# Sequence changes in a minibinder against a Corynebacterium N-acetyltransferase

The target was an N-acetyltransferase from Corynebacterium.

Target sequence: MSDNTENQSSSYDPNRITHIRPERPAEVGVINALVMQAFADNPGGDGHQSFMVEKLRDAGQLTFSFVSINEGRPVGHVSVLPVTVTTDQGKTEISDVYAIGPVAVLPDLQDAGQGAALVNHAVGALHGLGAKAVVAYGYEDFFSRFGFTQAEGLEFPAGDSAKLQILNLTEDELTSGTVTYPEAFEAAL

Starting binder sequence: RVTVDIEKIDDDYAANVRIEDENGNVTTVTPYIVQLDDPDTLTLYYIYYDSGKKKFVADKVTVTLKQ

In silico complex, binder last:
Amino acid sequence: MSDNTENQSSSYDPNRITHIRPERPAEVGVINALVMQAFADNPGGDGHQSFMVEKLRDAGQLTFSFVSINEGRPVGHVSVLPVTVTTDQGKTEISDVYAIGPVAVLPDLQDAGQGAALVNHAVGALHGLGAKAVVAYGYEDFFSRFGFTQAEGLEFPAGDSAKLQILNLTEDELTSGTVTYPEAFEAAL
Amino acid sequence: RVTVDIEKIDDDYAANVRIEDENGNVTTVTPYIVQLDDPDTLTLYYIYYDSGKKKFVADKVTVTLKQ
Repeated sequence: MSDNTENQSSSYDPNRITHIRPERPAEVGVINALVMQAFADNPGGDGHQSFMVEKLRDAGQLTFSFVSINEGRPVGHVSVLPVTVTTDQGKTEISDVYAIGPVAVLPDLQDAGQGAALVNHAVGALHGLGAKAVVAYGYEDFFSRFGFTQAEGLEFPAGDSAKLQILNLTEDELTSGTVTYPEAFEAAL
Repeated sequence: RVTVDIEKIDDDYAANVRIEDENGNVTTVTPYIVQLDDPDTLTLYYIYYDSGKKKFVADKVTVTLKQ
């Protein structure tokens, strides 16, 4: 007789599969609430991140929007958006550069690796899309765990260039240029 | 070493790929593409950060559903 079959306390399920998939149209409201809740304790936690995601979606600039699912409902979210990189005094535009936007996980699940799983899934999707590079702004300790490094040589005039990190996905590495995020992102800085 | 756990949820597949490196460290990722090759065969495309190589490694694994 197994002790585990008779455990009356709540039990941890060590075999729970992390399920990550694209958002569905019916989930937009739940995703907005999820993002607001995940960032509620930030100094600017008045819905700026949720509003940014909505604006990106409305502008067709939400390249990917992935949810992590627990018991049939979204509990984490990651957004992916295009960025513009220009060189040669604006004469040359480098294509296929993207950013990972807000990574939101419900507070009760933040220590379960959901954020890491969402970032890895986004990187995989960008690799499959043929992205040249991925950038991230802020949260440097978090992103450095996934091989992101300070984007030396890149300028980000709308924000603090020292907070910009990059992950190169091809051998033709991005080493210089000016990064511009969509207006929806830059307005929320 | 690569092991896979799969669960069908409605019309979708939830999968976790576990990668063990030479030092015994285990990384668990979700595939960014799940391709149904035949009624019973899936190809899972995944990527993971190899901290020893300090780079992402992309690979794929084919599994047979069932039985």

All structures and changes in binding described here were predicted, not measured.

## Variant 1

With D5N, A14G and F56H, the modelled interface deteriorated sharply, and the starting design remained the parent sequence. In strand 6, binder F56 had rested against target V123, F146 and L167, whereas histidine reached only L167, suggesting that a polar ring suited this hydrophobic patch poorly. Binder G14 only grazed target H19, and binder I47 lost its backbone hydrogen bond to target N120, so the causes could not be separated.

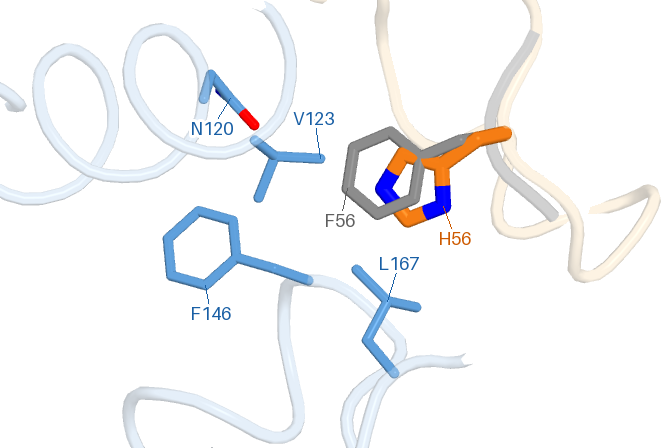
F56H near target N120, V123, F146 and L167, with the old side chain gray, the new one orange and target residues blue. Each close-up shows one of several predicted models, with close polar atoms joined by dashes; the text goes by what most predictions agree on, which may be fewer bonds.

## Variant 2

A14L, A15S and A58G gave a far poorer predicted binder that could not be placed reliably on the target. In the parent sequence, A14 in strand 2 lay against target H19, and A58 in strand 6 against target H127. Leucine may have crowded the first site, while glycine removed the methyl group at the second.

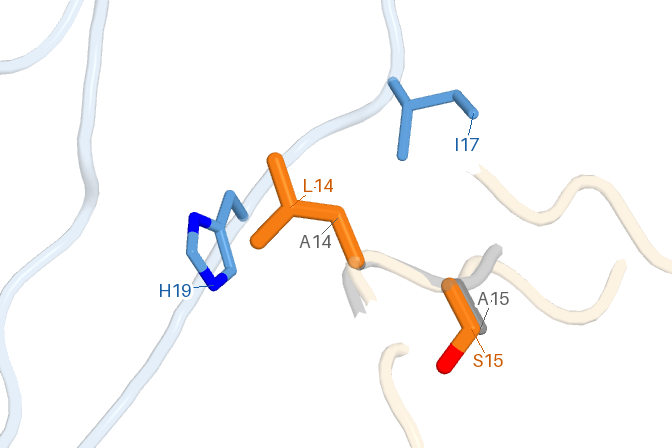
A14L and A15S, overlaid on the parent pose, near target I17 and H19.

## Variant 3

The predicted effect of E7W, Y13K and F56Y was strongly negative, and no dependable binding mode emerged. Binder E7 and Y13 had made only marginal contacts. F56Y added a hydroxyl beside target V123, F146 and L167, where burying a polar group could be costly, although its effect was not isolated.

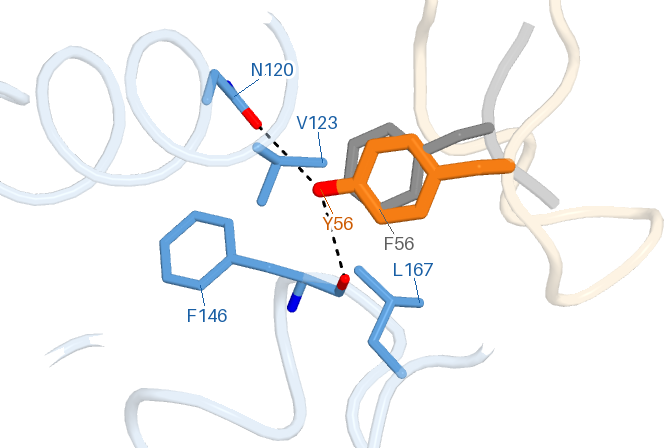
F56Y beside target N120, V123, F146 and L167.

## Variant 4

The variant carrying A15G and Y32F was predicted to bind much more weakly, with its placement uncertain. In strand 4, binder Y32 had lain along target helix residues G124, A125, H127 and G128. Phenylalanine kept the ring, and no hydrogen bond to the target had been seen for the lost hydroxyl, so the contacts did not explain the result.

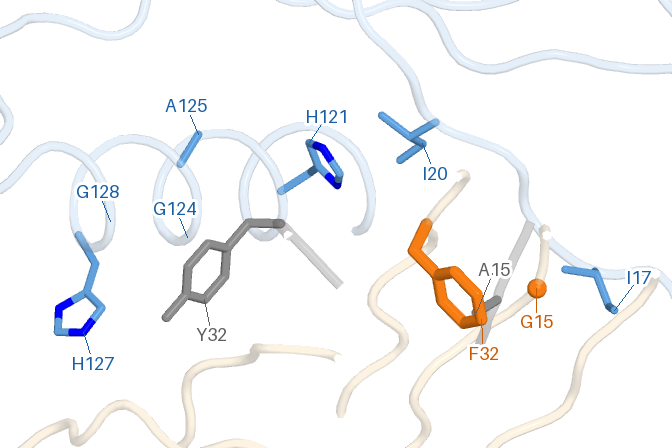
Y32F and A15G, overlaid on the parent pose, near target I17, H121, G124, A125, H127 and G128.

## Variant 5

Combining I6M, A14L and Y48N had a strongly negative predicted effect and yielded no convincing complex. Binder I6 and Y48 had scarcely reached the target, so their replacement may have affected the binder's own fold. A14L again introduced bulk where alanine had met target H19.

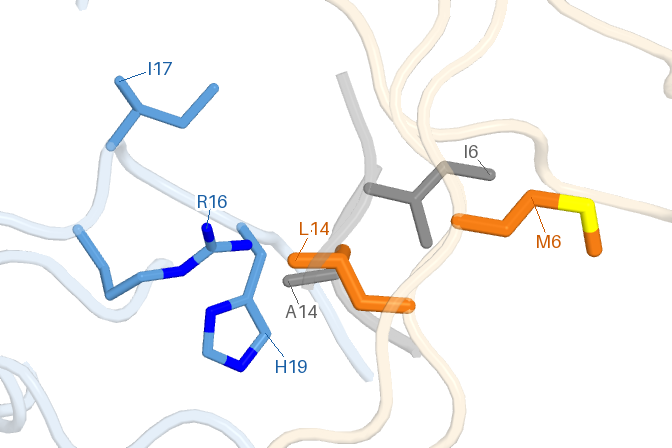
A14L and I6M near target R16, I17 and H19.

## Variant 6

N23D with T30S produced a poorer predicted binder. Binder position 23 had no persistent target contact in either form. At binder loop position 30, serine kept the hydrogen bond to target H121 but lost threonine's packing against target T18 and I20, plausibly for lack of the methyl group. Binder Y32 also lost contact with target G128.

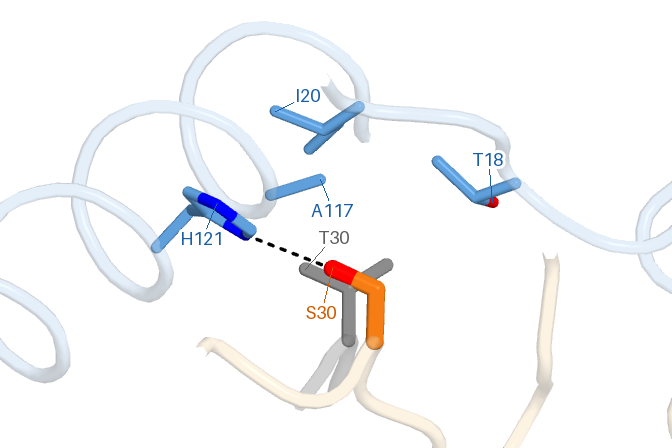
T30S among target T18, I20, A117 and H121.

## Variant 7

After A14S and Y49Q, the modelled interface deteriorated greatly, leaving the binder's position unresolved. In strand 5, binder Y49 had covered target F146 and G147, a surface that flexible, polar glutamine might match less well than a flat ring. The change at binder A14, beside target H19, could also have contributed.

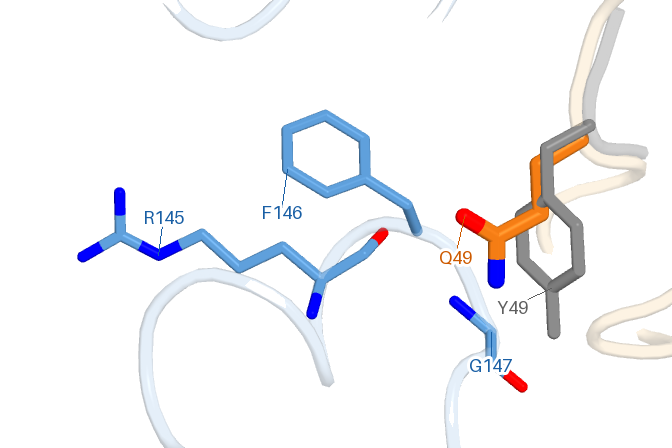
Y49Q beside target R145, F146 and G147.

## Variant 8

With I47L and A58S, the design was predicted to bind more weakly. In strand 5, binder L47 retained the backbone hydrogen bond to target N120 and the packing against target V123, G124 and H127. Binder S58 even added a hydrogen bond to target H127, so the contacts offered no clear reason for the decline.

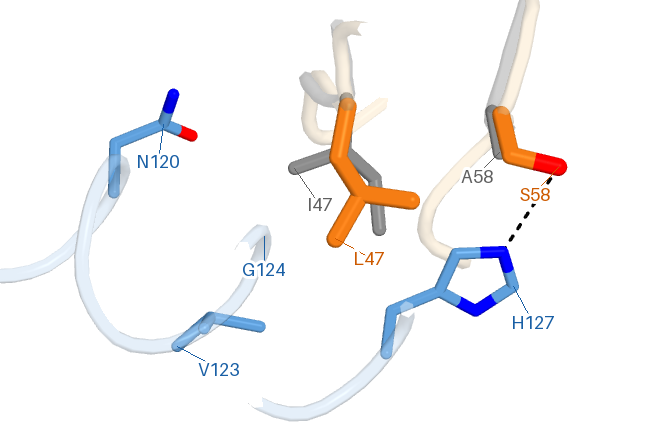
I47L and A58S near target N120, V123, G124 and H127.

## Variant 9

A15G and N16D resulted in a much poorer predicted binder with no reliable orientation. In strand 2, binder N16 had touched target I17 and T18 and hydrogen-bonded to the T18 backbone. Aspartate lacks asparagine's side-chain hydrogen-bond donor and adds a charge, which may be unfavorable near backbone carbonyls.

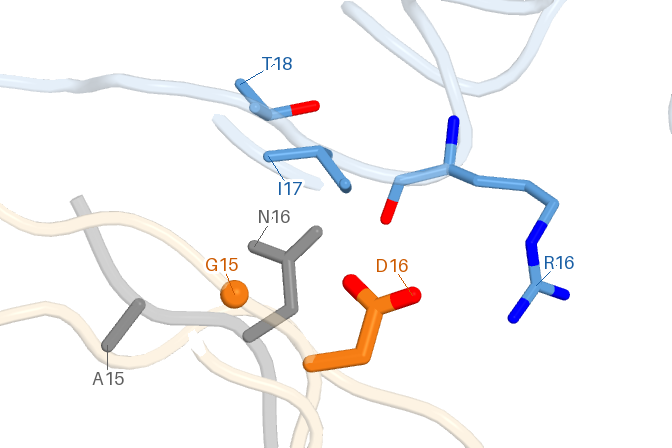
N16D and A15G near target R16, I17 and T18.

## Variant 10

For D5A, I6N and D12L, the predicted effect was strongly negative, and the complex was poorly defined. Binder D12 in strand 2 had hydrogen-bonded to target H19, which a leucine side chain cannot do. In strand 1, D5A shortened a residue touching target I17, and I6N may have disturbed the fold.

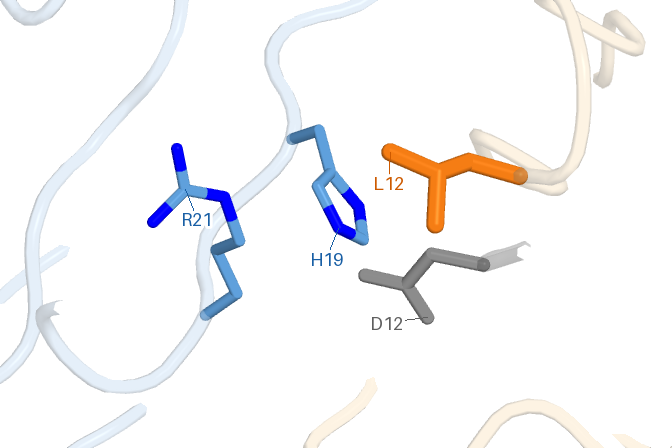
D12L beside target H19 and R21.

## Variant 11

With V29R, T30S and D40N, the modelled interface improved, and this variant became the parent sequence. In strand 3, binder R29 touched target N120 as valine had, while loop residue N40 made no lasting contact. Binder S30 now lay against target A117 and formed a backbone-to-backbone hydrogen bond with target H121.

The binder also shifted. Its E7 replaced its D5 against target I17, its D12 reached target R21, and its A14 left target H19. The hydrogen bond from binder N16 moved from the backbone of target T18 to that of N15. Since T30S had accompanied a decline in variant 6, the gain may have depended on this new arrangement, and no single change could be credited.

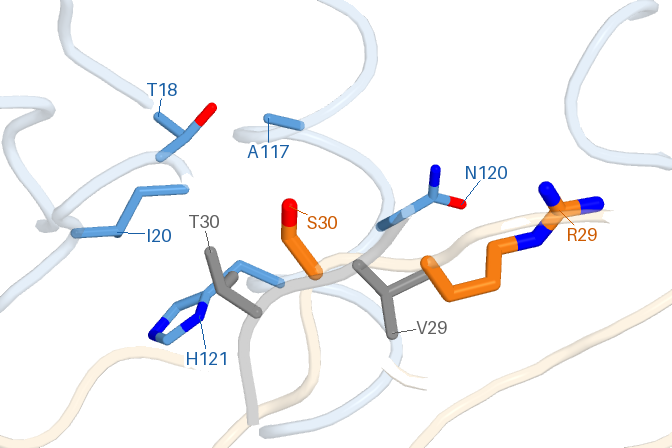
T30S and V29R near target T18, I20, A117, N120 and H121.

## Variant 12

Adding S30W, I47M and A58Y gave a design predicted to bind far more weakly than the new parent sequence. Binder W30 gained contacts with target T18 and N120, and binder Y58 with target V123 and L169. However, binder E7 left target I17, and binder N16 and D59 lost their hydrogen bonds to target N15 and H127, respectively. The larger rings may have gained local packing at the expense of the wider fit.

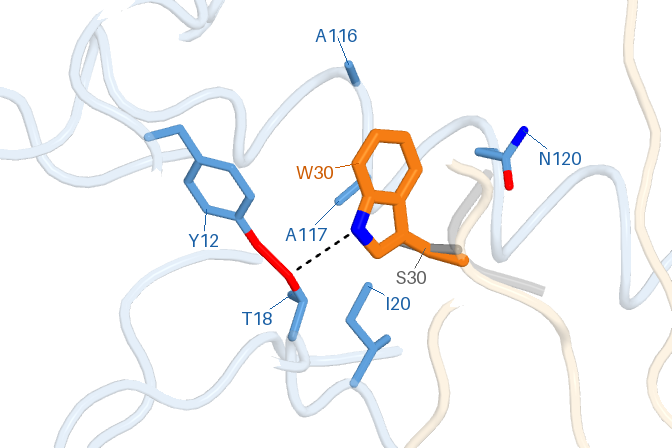
S30W among target Y12, T18, I20, A116, A117 and N120.

## Variant 13

A15G together with I47L made a far poorer predicted binder, for which no trustworthy placement was found. Binder A15 had only brushed target I17, and binder I47 had contacted target V123. Both replacements generally favor strands less, but the earlier contacts did not account for so large a loss.

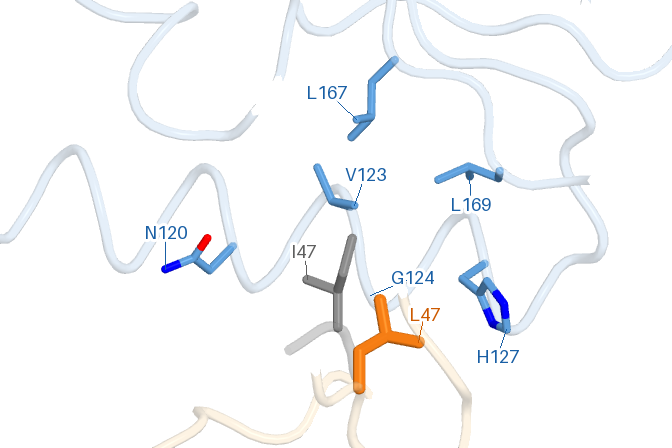
I47L near target N120, V123, G124, H127, L167 and L169.

## Variant 14

When N16D, A58T and D59L were introduced, the modelled interface deteriorated severely and the binding mode became uncertain. Binder N16 had hydrogen-bonded to the backbone of target N15 and R16, so loss of its donor was again a plausible cause. Binder A58 and the backbone of D59 had both engaged target H127, and changes there may also have mattered.

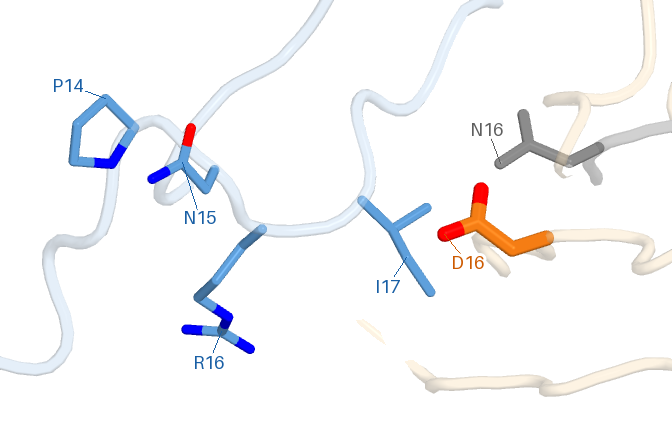
N16D beside target P14, N15, R16 and I17.

## Variant 15

The variant with R1M and L36H was predicted to bind more tightly and became the parent sequence. Neither binder position 1, in strand 1, nor position 36, in a loop, contacted the target consistently before or after. Direct contacts therefore did not explain the gain, although an effect through the binder's own structure was possible.

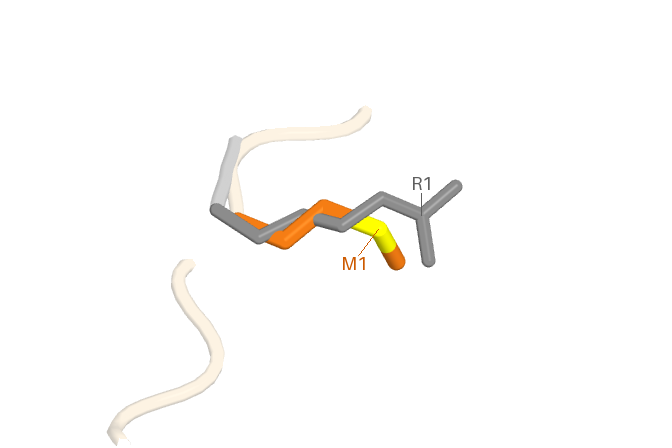
R1M, with no target residue close enough to be drawn.

## Variant 16

I9V, D12Y and S30R had a strongly negative predicted effect. Binder Y12 kept the hydrogen bond to target H19 but lost aspartate's salt bridges to target R21 and R24, suggesting that the negative charge mattered. Binder V9 still touched target H19, and binder R30 gained hydrogen bonds to the backbone of target I17 and T18. The binder moved, however, and its E7 and N16 left target I17, with N16 also losing its bond to target N15.

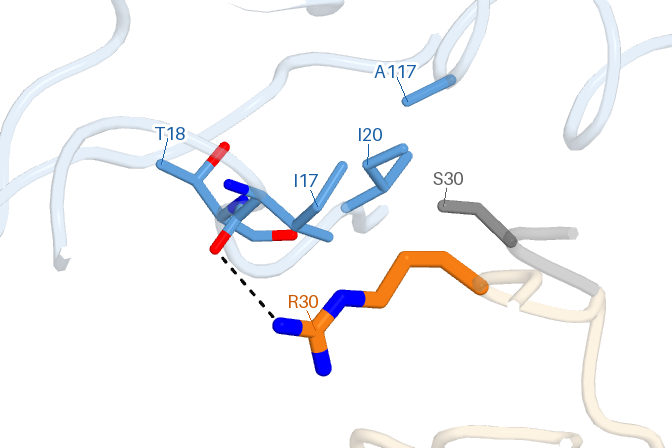
S30R near target I17, T18, I20 and A117.

## Variant 17

A15G, T28I and I47L left predicted binding essentially unchanged, and the parent sequence was retained. In strand 3, binder I28 packed against target P14 and N15, while binder L47 extended to target F146 and L167. Binder F56 gained contact with target R145, but binder D59 lost its backbone hydrogen bond to target H127. The pair from variant 13 was thus tolerated here, possibly owing to T28I, the different parent sequence or both.

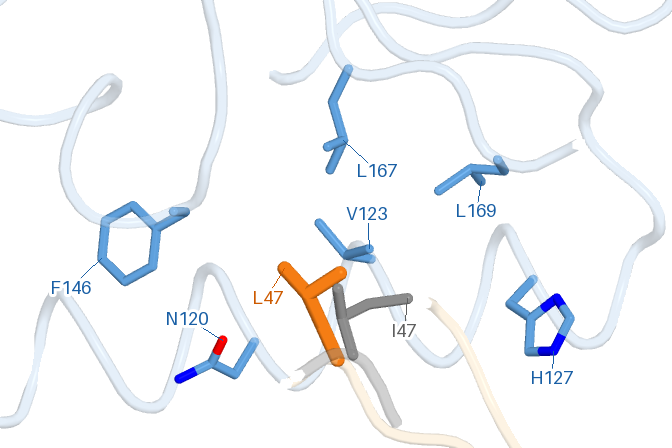
I47L among target N120, V123, H127, F146, L167 and L169.

## Final design and preferences of the target

The best design was variant 15, which carried R1M, V29R, T30S, L36H and D40N and was predicted to bind far more tightly than the starting design.

Final binder sequence: MVTVDIEKIDDDYAANVRIEDENGNVTTRSPYIVQHDDPNTLTLYYIYYDSGKKKFVADKVTVTLKQ

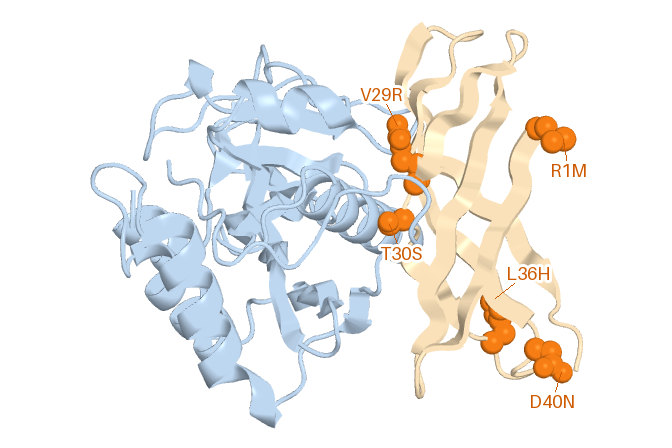
The final complex, with the target pale blue, the binder pale orange and side chains that differ from the start as orange spheres.

The confidently modelled interface spanned two regions. Along target residues 15 to 24, the predictions favored an acidic side chain at binder position 12, facing target H19, R21 and R24, and an amide at position 16 able to bond to the target backbone. Binder E7, I9 and R18 added contacts with target I17, H19 and N15, respectively.

Along the target helix, the favored design had a small residue at binder position 30, whose backbone, like that of P31, bonded to target H121. Aromatic binder Y32 and Y45 covered the surface around target G124, and binder R29 met target N120. Nonpolar binder I47, F56 and A58 met target V123, F146 and H127, respectively, and the backbone of binder D59 also bonded to H127.

The predictions disfavored variants that removed the charge at binder position 12, placed aspartate at 16, put a bulky residue at 30, replaced A14, or made 49 or 56 more polar. These preferences remained inferences, because every variant combined several changes. Additional contacts alone did not ensure a better predicted binder, particularly when existing ones were lost elsewhere.